The antibody Fv in this study covered a mostly helical surface of an ArsR family transcriptional regulator. Its modelled footprint ran from an acidic patch, across a glycine-containing loop and a partly hydrophobic helix, to the edge of a lysine-bearing hairpin.

Target sequence: MNDYKNQILEILKNSEQPMDVEKIREAAGIGNWNTALKHLLELKLQGIIEGQKTTKSWVFWIKKEASER

Starting antibody: VH: EVQLVESGGALVQPGRSLRLSCAASGFTDSSGSRHWVRQAPGKGLEWVSGITSRGIVTGYADSVKGRFTISRDNAKNSLYLQVNSLRAEDTALYYCVKEDHGFDEDSYEIVVVRYWGQGTLVTVSS VL: DIVMTQFPLSLPVTPGEPASISCRSSQSLLFFEDFSFVDWYLQKPGQSPQLLIYLLPGRASGVPDRFSGSGSGTDFTLKISRVEAEDVGVYYCMQDDDTYTFGQGTRLEIK

The two are predicted to dock like this:
Amino acid sequence: MNDYKNQILEILKNSEQPMDVEKIREAAGIGNWNTALKHLLELKLQGIIEGQKTTKSWVFWIKKEASER
Amino acid sequence: EVQLVESGGALVQPGRSLRLSCAASGFTDSSGSRHWVRQAPGKGLEWVSGITSRGIVTGYADSVKGRFTISRDNAKNSLYLQVNSLRAEDTALYYCVKEDHGFDEDSYEIVVVRYWGQGTLVTVSS
Amino acid sequence: DIVMTQFPLSLPVTPGEPASISCRSSQSLLFFEDFSFVDWYLQKPGQSPQLLIYLLPGRASGVPDRFSGSGSGTDFTLKISRVEAEDVGVYYCMQDDDTYTFGQGTRLEIK
Repeated sequence: MNDYKNQILEILKNSEQPMDVEKIREAAGIGNWNTALKHLLELKLQGIIEGQKTTKSWVFWIKKEASER
Repeated sequence: EVQLVESGGALVQPGRSLRLSCAASGFTDSSGSRHWVRQAPGKGLEWVSGITSRGIVTGYADSVKGRFTISRDNAKNSLYLQVNSLRAEDTALYYCVKEDHGFDEDSYEIVVVRYWGQGTLVTVSS
Repeated sequence: DIVMTQFPLSLPVTPGEPASISCRSSQSLLFFEDFSFVDWYLQKPGQSPQLLIYLLPGRASGVPDRFSGSGSGTDFTLKISRVEAEDVGVYYCMQDDDTYTFGQGTRLEIK
């Protein structure tokens, strides 16, 4: 379980663009959509990642700190 | 209108192989996961295998791992289950199922197992 | 391995009376806030399963409001406020937290 959150964070750290749930779950090896979404929502609630609901799907990313902007 | 039609079920001897197919039509779902669920005669439901939209993540029940292989052909809108080394306990009606988004517009964007086919019967008997 | 245990396995009811089916998981199925990784299905005689409740307590489209789901942590319930003859069949709970496991089924029948 905790391995999924770590895998999601590594995927998002290495991504140059916001990613949708389908791409994240496939990159993290998570077969269940709702399981991936749970971890993403928890990370967002904790302020560790950002997320935005679009008309098609949620997209998620790691905010870049000022030193990276 | 979503339709799922399974085929490939047959009466076979133990140790033989079959390829189950599921033709799908009428869907535009981007979530994409599909599954096989089986039901032995007079018994309950058992999840067998699942596959994500591009086939990158697959999963199998322990009872079939190493013997069954799920695959999909998105160009043909088809799902497959290669069932090898069949045993008597694999006798079942095999359902093709498909996920889609849920119905609550104001909540999280979740998915559900929404569509079921009618099943294709595999009978493994000496 | 998450185990889903249903009870009762057989539930005779009189039409018009309420019915309640329980499902217990071997570990917590919390999705987020008040939602759980639990779905409920009805398989009517001779038919494929049909979804009743998803990501408990969500009710699927077209399912009558006499069906409702509730539960917390590891204990989940499907309730039918007034049983009708068309409700006969086998009810399954299913967990979908990462993997997928069905309960054994509860046969609801008119007595």

All structures and outcomes here were computed, and none was measured in the laboratory. Numbering is sequential along each chain. Antibody residues are marked heavy or light, and all others belong to the target.

## Heavy S53R, G55K and E109N

The first variant combined heavy S53R, G55K and E109N. Heavy Ser53 had hydrogen-bonded to Glu22 and Glu26, heavy Gly55 had grazed Glu26, and heavy Glu109 had contacted Trp33, Ser57 and Trp58. It ranked far worse than the start and could not be placed reliably on the target. Positive charges might seem suited to an acidic patch, but the long side chains may have crowded it.

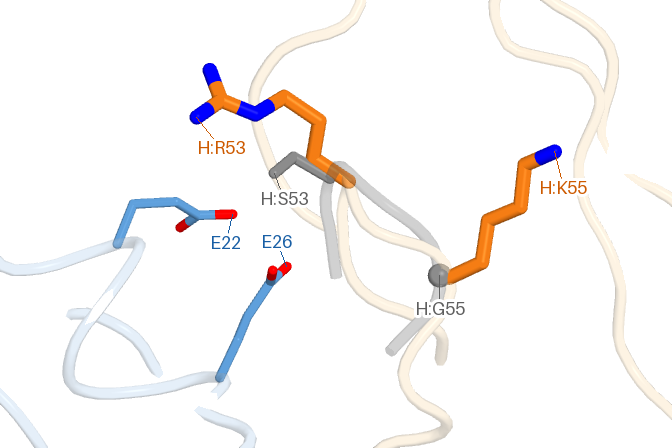
Heavy S53R and G55K near Glu22 and Glu26, with old side chains gray, new ones orange and target residues blue. Here and below, any dashes link polar atoms that lie close in one sampled model; a bond that most other predictions lack is treated as absent in the text.

## Heavy T52S

Heavy T52S removed a methyl group from a CDR-H2 threonine that lay against Arg25 and Glu26 and hydrogen-bonded to the latter. This variant ranked better and became the best design so far. Serine kept the bond to Glu26, while new hydrogen bonds linked light Asp97 to Thr35 and light Asp98 to the Gly31 backbone. The smaller residue may have let the whole antibody settle slightly differently.

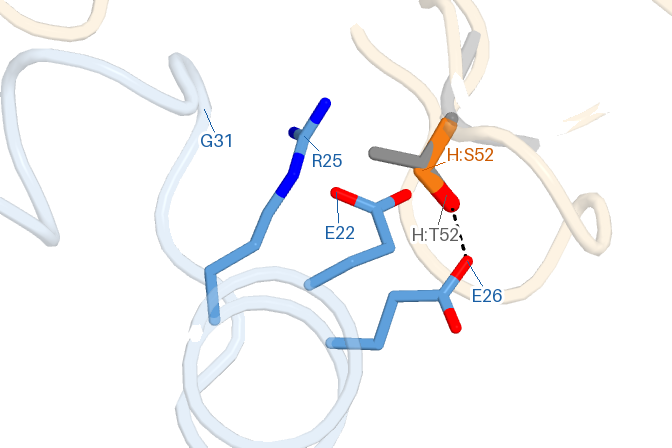
Heavy T52S among Glu22, Arg25, Glu26 and Gly31.

## Heavy S33R, H101Y and I110T

Heavy S33R altered a hydrogen-bond partner of Arg25, while heavy H101Y and I110T replaced CDR-H3 residues resting on Trp33 and Leu37, respectively. The combination ranked far worse, with no dependable binding geometry. An arginine facing Arg25 could have been repelled, and threonine offered Leu37 less hydrophobic surface, but neither effect was isolated.

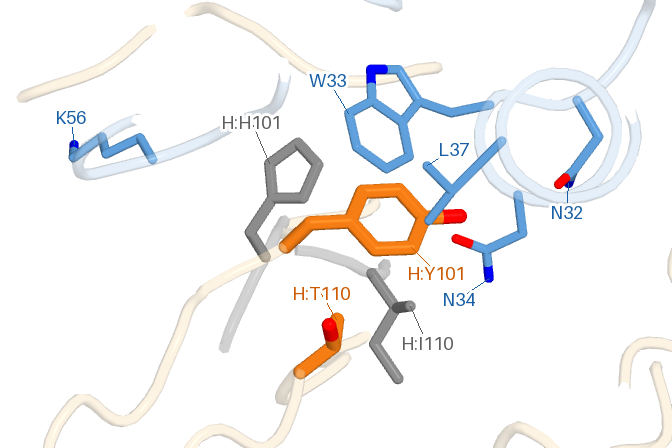
Heavy H101Y and I110T, overlaid on the earlier design's pose, near Trp33, Asn34 and Leu37.

## Heavy S52H, E99H and H101F

Next came heavy S52H, E99H and H101F. Heavy Ser52 had bonded to Glu26, heavy Glu99 had only brushed Asn32, and heavy His101 had leaned on Trp33. The ranking was far worse, and the modelled placement was uncertain. One possible cause was a ring too bulky for heavy position 52.

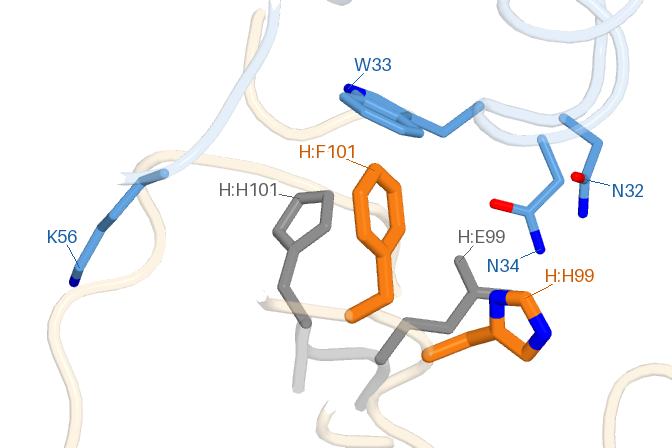
Heavy H101F and E99H near Asn32, Trp33 and Asn34, with the variant superimposed on the earlier pose.

## Heavy I56H and H101V

Heavy I56H and H101V changed the residues lying against Glu26 and Trp33, respectively. Together they ranked worse than the best design so far. Both contacts survived, and heavy His56 added a backbone hydrogen bond to Glu26, so the contacts did not explain the decline.

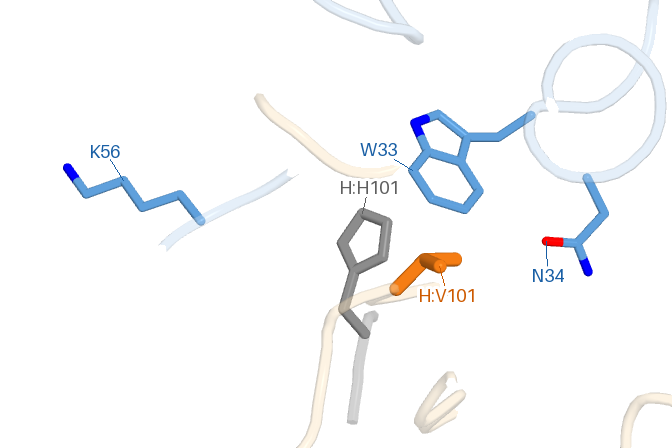
Heavy H101V beside Trp33, Asn34 and Lys56.

## Light D98F

Light D98F replaced a CDR-L3 aspartate that nestled against Tyr4 and hydrogen-bonded to Tyr4, the Gly31 backbone and, through its own backbone, Thr35. On its own, this substitution ranked far worse and left no trustworthy model of the complex. Phenylalanine cannot make the carboxylate's hydrogen bonds, and it was probably too large for this polar site.

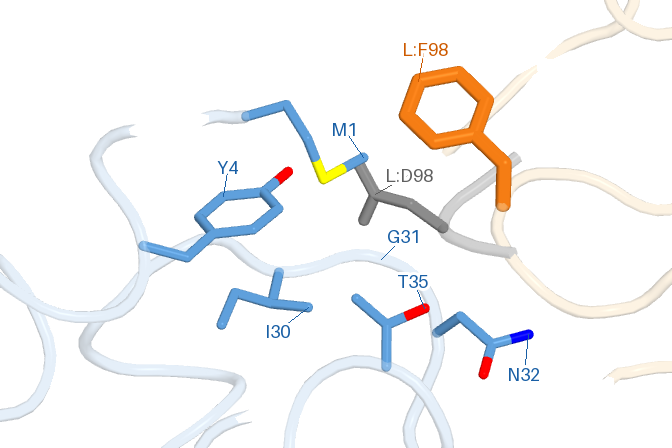
Light D98F near Tyr4, Gly31, Asn32 and Thr35.

## Heavy I56S

Heavy I56S put a small polar residue where isoleucine had rested on Glu26. The ranking stayed about the same, and isoleucine was retained. Serine hydrogen-bonded to Glu26, perhaps making up for the lost packing. Elsewhere, heavy Phe103 reached Lys53, while heavy Arg54 came against the similarly charged Lys23.

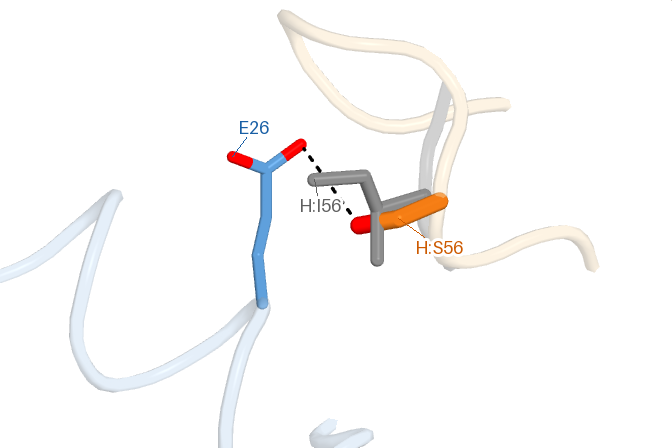
Heavy I56S next to Glu26.

## Light F31L

In CDR-L1, light F31L replaced a ring that spanned Asn34, Leu37 and Lys38. Although chemically conservative, the substitution ranked far worse. Leucine touched only Lys38, and other contacts disappeared: light Leu30 with Lys38, light Phe32 with Glu42, and the hydrogen bond from light Tyr100 to Asn32. The broad ring apparently both covered the helix and held its neighbours in place.

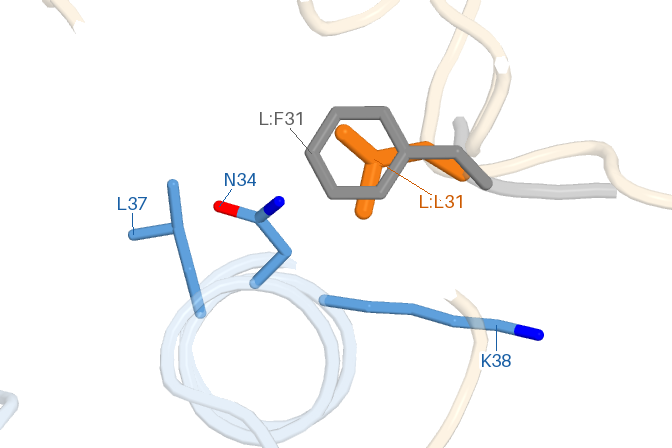
Light F31L facing Asn34, Leu37 and Lys38.

## Light D98G

Light D98G removed the side chain that had bonded to Tyr4 and Gly31. This variant ranked worse. Glycine preserved only the backbone bond to Thr35, and new contacts from heavy Phe103 to Lys53 and light Tyr54 to Asn34 evidently did not compensate. With both glycine and phenylalanine falling short, the aspartate's own interactions seemed to matter, beyond its modest size.

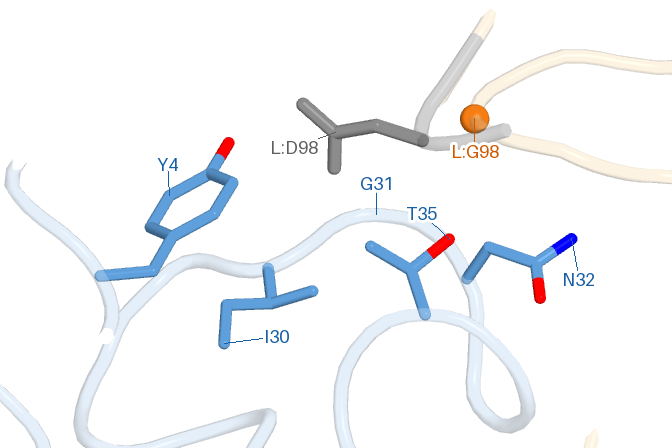
Light D98G near Tyr4, Gly31, Asn32 and Thr35.

## Heavy E109N and light F35M

Heavy E109N was paired with light F35M. In the best design so far, neither heavy Glu109 nor light Phe35 held a persistent contact with the target. The pair ranked far better, and both substitutions were carried forward.

Heavy Asn109 hydrogen-bonded to the backbones of Thr54 and Ser57 and fitted against Lys56 and Ser57, while light Met35 stayed out of steady contact. An amide can both donate and accept hydrogen bonds, which plausibly suited the hairpin's exposed backbone, although an indirect contribution from methionine could not be excluded. E109N had also been in the first variant, where its companions or the different background may have masked any benefit.

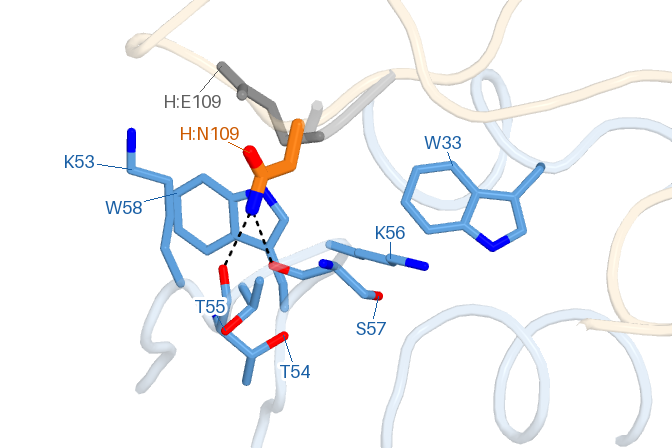
Heavy E109N beside the target segment from Lys53 to Trp58.

## Heavy R54I and V57Y

Heavy R54I removed a salt bridge to Glu26, and heavy V57Y enlarged a residue touching Glu26 and Gly29. The result ranked far worse. Isoleucine made only glancing contact with Glu26, without the backbone hydrogen bond arginine had provided. Tyrosine lay along Gly29, Ile30 and Gly31, and light Phe32 lost touch with Glu42. A loosened hold on Glu26, displacement by the larger ring, or both could have been responsible.

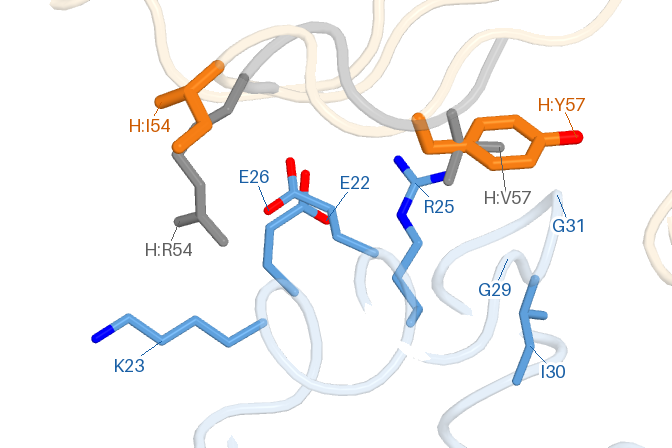
Heavy V57Y and R54I near Glu26, Gly29, Ile30 and Gly31.

## Heavy S52T and light G58N

Heavy S52T restored threonine in place of the serine bonded to Glu26, and light G58N changed a CDR-L2 residue with no lasting target contact. This variant ranked worse. Threonine kept the bond and also touched Arg25 and Gly31, but the bonds from light Asp97 to Thr35 and light Asp98 to Gly31 vanished. These were the very bonds gained with T52S, which implicated the methyl group, though light Asn58, still off the interface, was not tested alone.

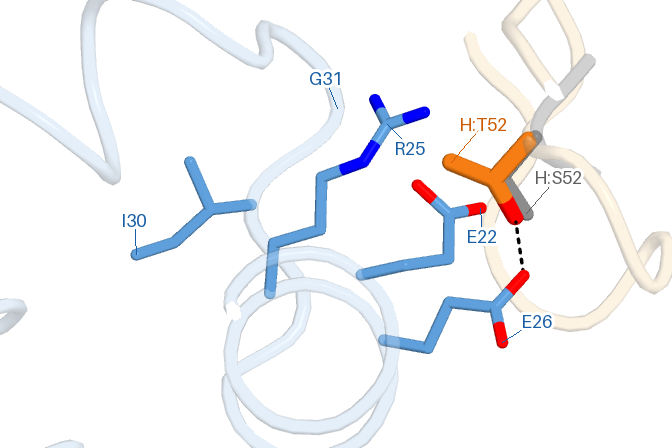
Heavy S52T among Arg25, Glu26 and Gly31.

## Heavy S52Y and S53N, light D98N

Heavy S52Y and S53N changed the serines bonded to Glu26 and Glu22, while light D98N neutralized the aspartate bonded to Tyr4 and Gly31. The variant ranked far worse, and its position on the target was unresolved. Crowding in CDR-H2 or loss of the carboxylate would each have fitted the earlier results.

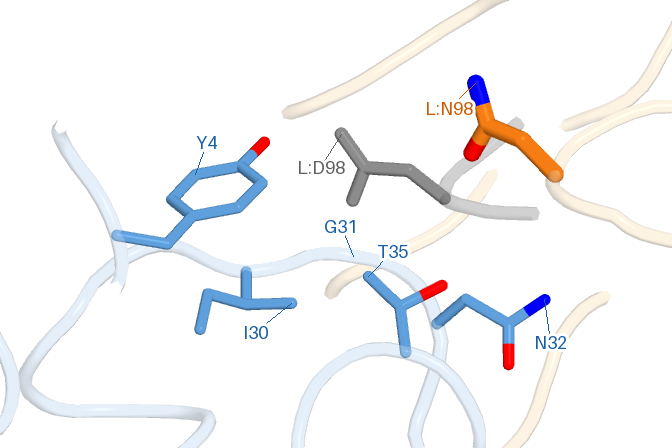
Light D98N near Tyr4, Gly31, Asn32 and Thr35.

## Heavy R54A, light F32I and D96F

Heavy R54A removed the arginine paired with Glu26, light F32I replaced a ring resting on Leu41 and Glu42, and light D96F changed a residue that skimmed Asn32 and Thr35. Together they ranked better, and all were kept.

Heavy Ala54 retained the backbone bond to Glu26, unlike the earlier isoleucine. Light Ile32 sat against Lys38 and Leu41, light Phe96 touched the target only lightly, and light Tyr100 gained a bond to the Gly31 backbone. No single substitution could be credited, but the salt bridge was dispensable in this combination.

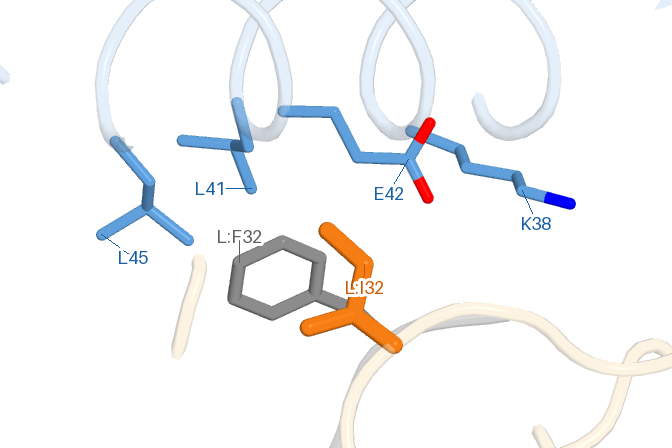
Light F32I near Lys38, Leu41, Glu42 and Leu45.

## Heavy S107Q

Heavy S107Q lengthened a CDR-H3 residue whose backbone hydrogen-bonded to Lys53. The ranking was essentially unchanged, so serine stayed. Glutamine made the same bond, as expected for a contact that did not use the side chain.

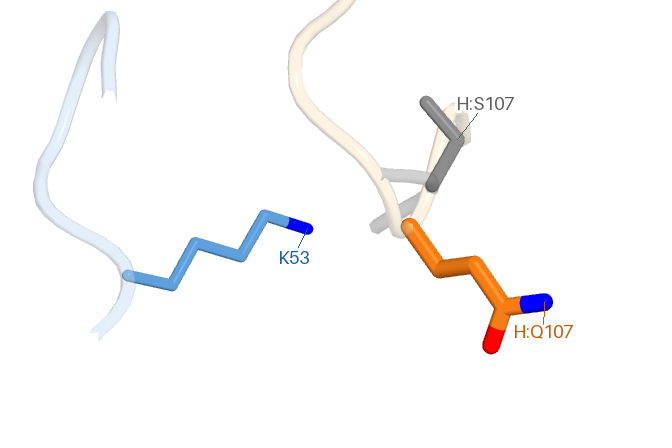
Heavy S107Q beside Lys53.

## What the predictions favored

The best design overall carried heavy T52S, R54A and E109N with light F32I, F35M and D96F. It ranked far better than the start, and its interface was predicted with confidence.

Final antibody: VH: EVQLVESGGALVQPGRSLRLSCAASGFTDSSGSRHWVRQAPGKGLEWVSGISSAGIVTGYADSVKGRFTISRDNAKNSLYLQVNSLRAEDTALYYCVKEDHGFDEDSYNIVVVRYWGQGTLVTVSS VL: DIVMTQFPLSLPVTPGEPASISCRSSQSLLFIEDMSFVDWYLQKPGQSPQLLIYLLPGRASGVPDRFSGSGSGTDFTLKISRVEAEDVGVYYCMQFDDTYTFGQGTRLEIK

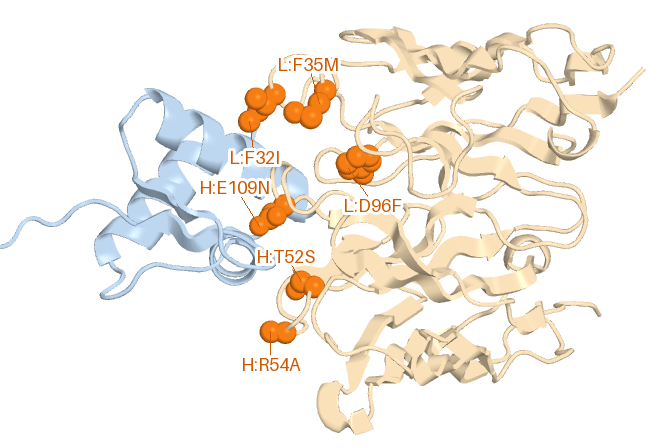
The whole final complex, with the target pale blue, the antibody pale orange and side chains that differ from the start as orange spheres.

At Glu22 and Glu26, the predictions favored compact hydrogen-bonding residues: serine at heavy 52, the original serine at heavy 53, and a backbone bond from heavy 54. Along the helix from Asn34 to Leu41, they favored the aromatic ring of light Phe31, with isoleucine accepted at light 32. Tyr4 and Gly31 were best served by the carboxylate of light Asp98, and the hairpin backbone appeared to suit an amide at heavy 109. Heavy 56 and 107 each tolerated a polar replacement without gain.

The changes to avoid were shrinking light Phe31, replacing light Asp98 and, less certainly because they always came in combinations, putting bulky residues at heavy 52, 53 or 57.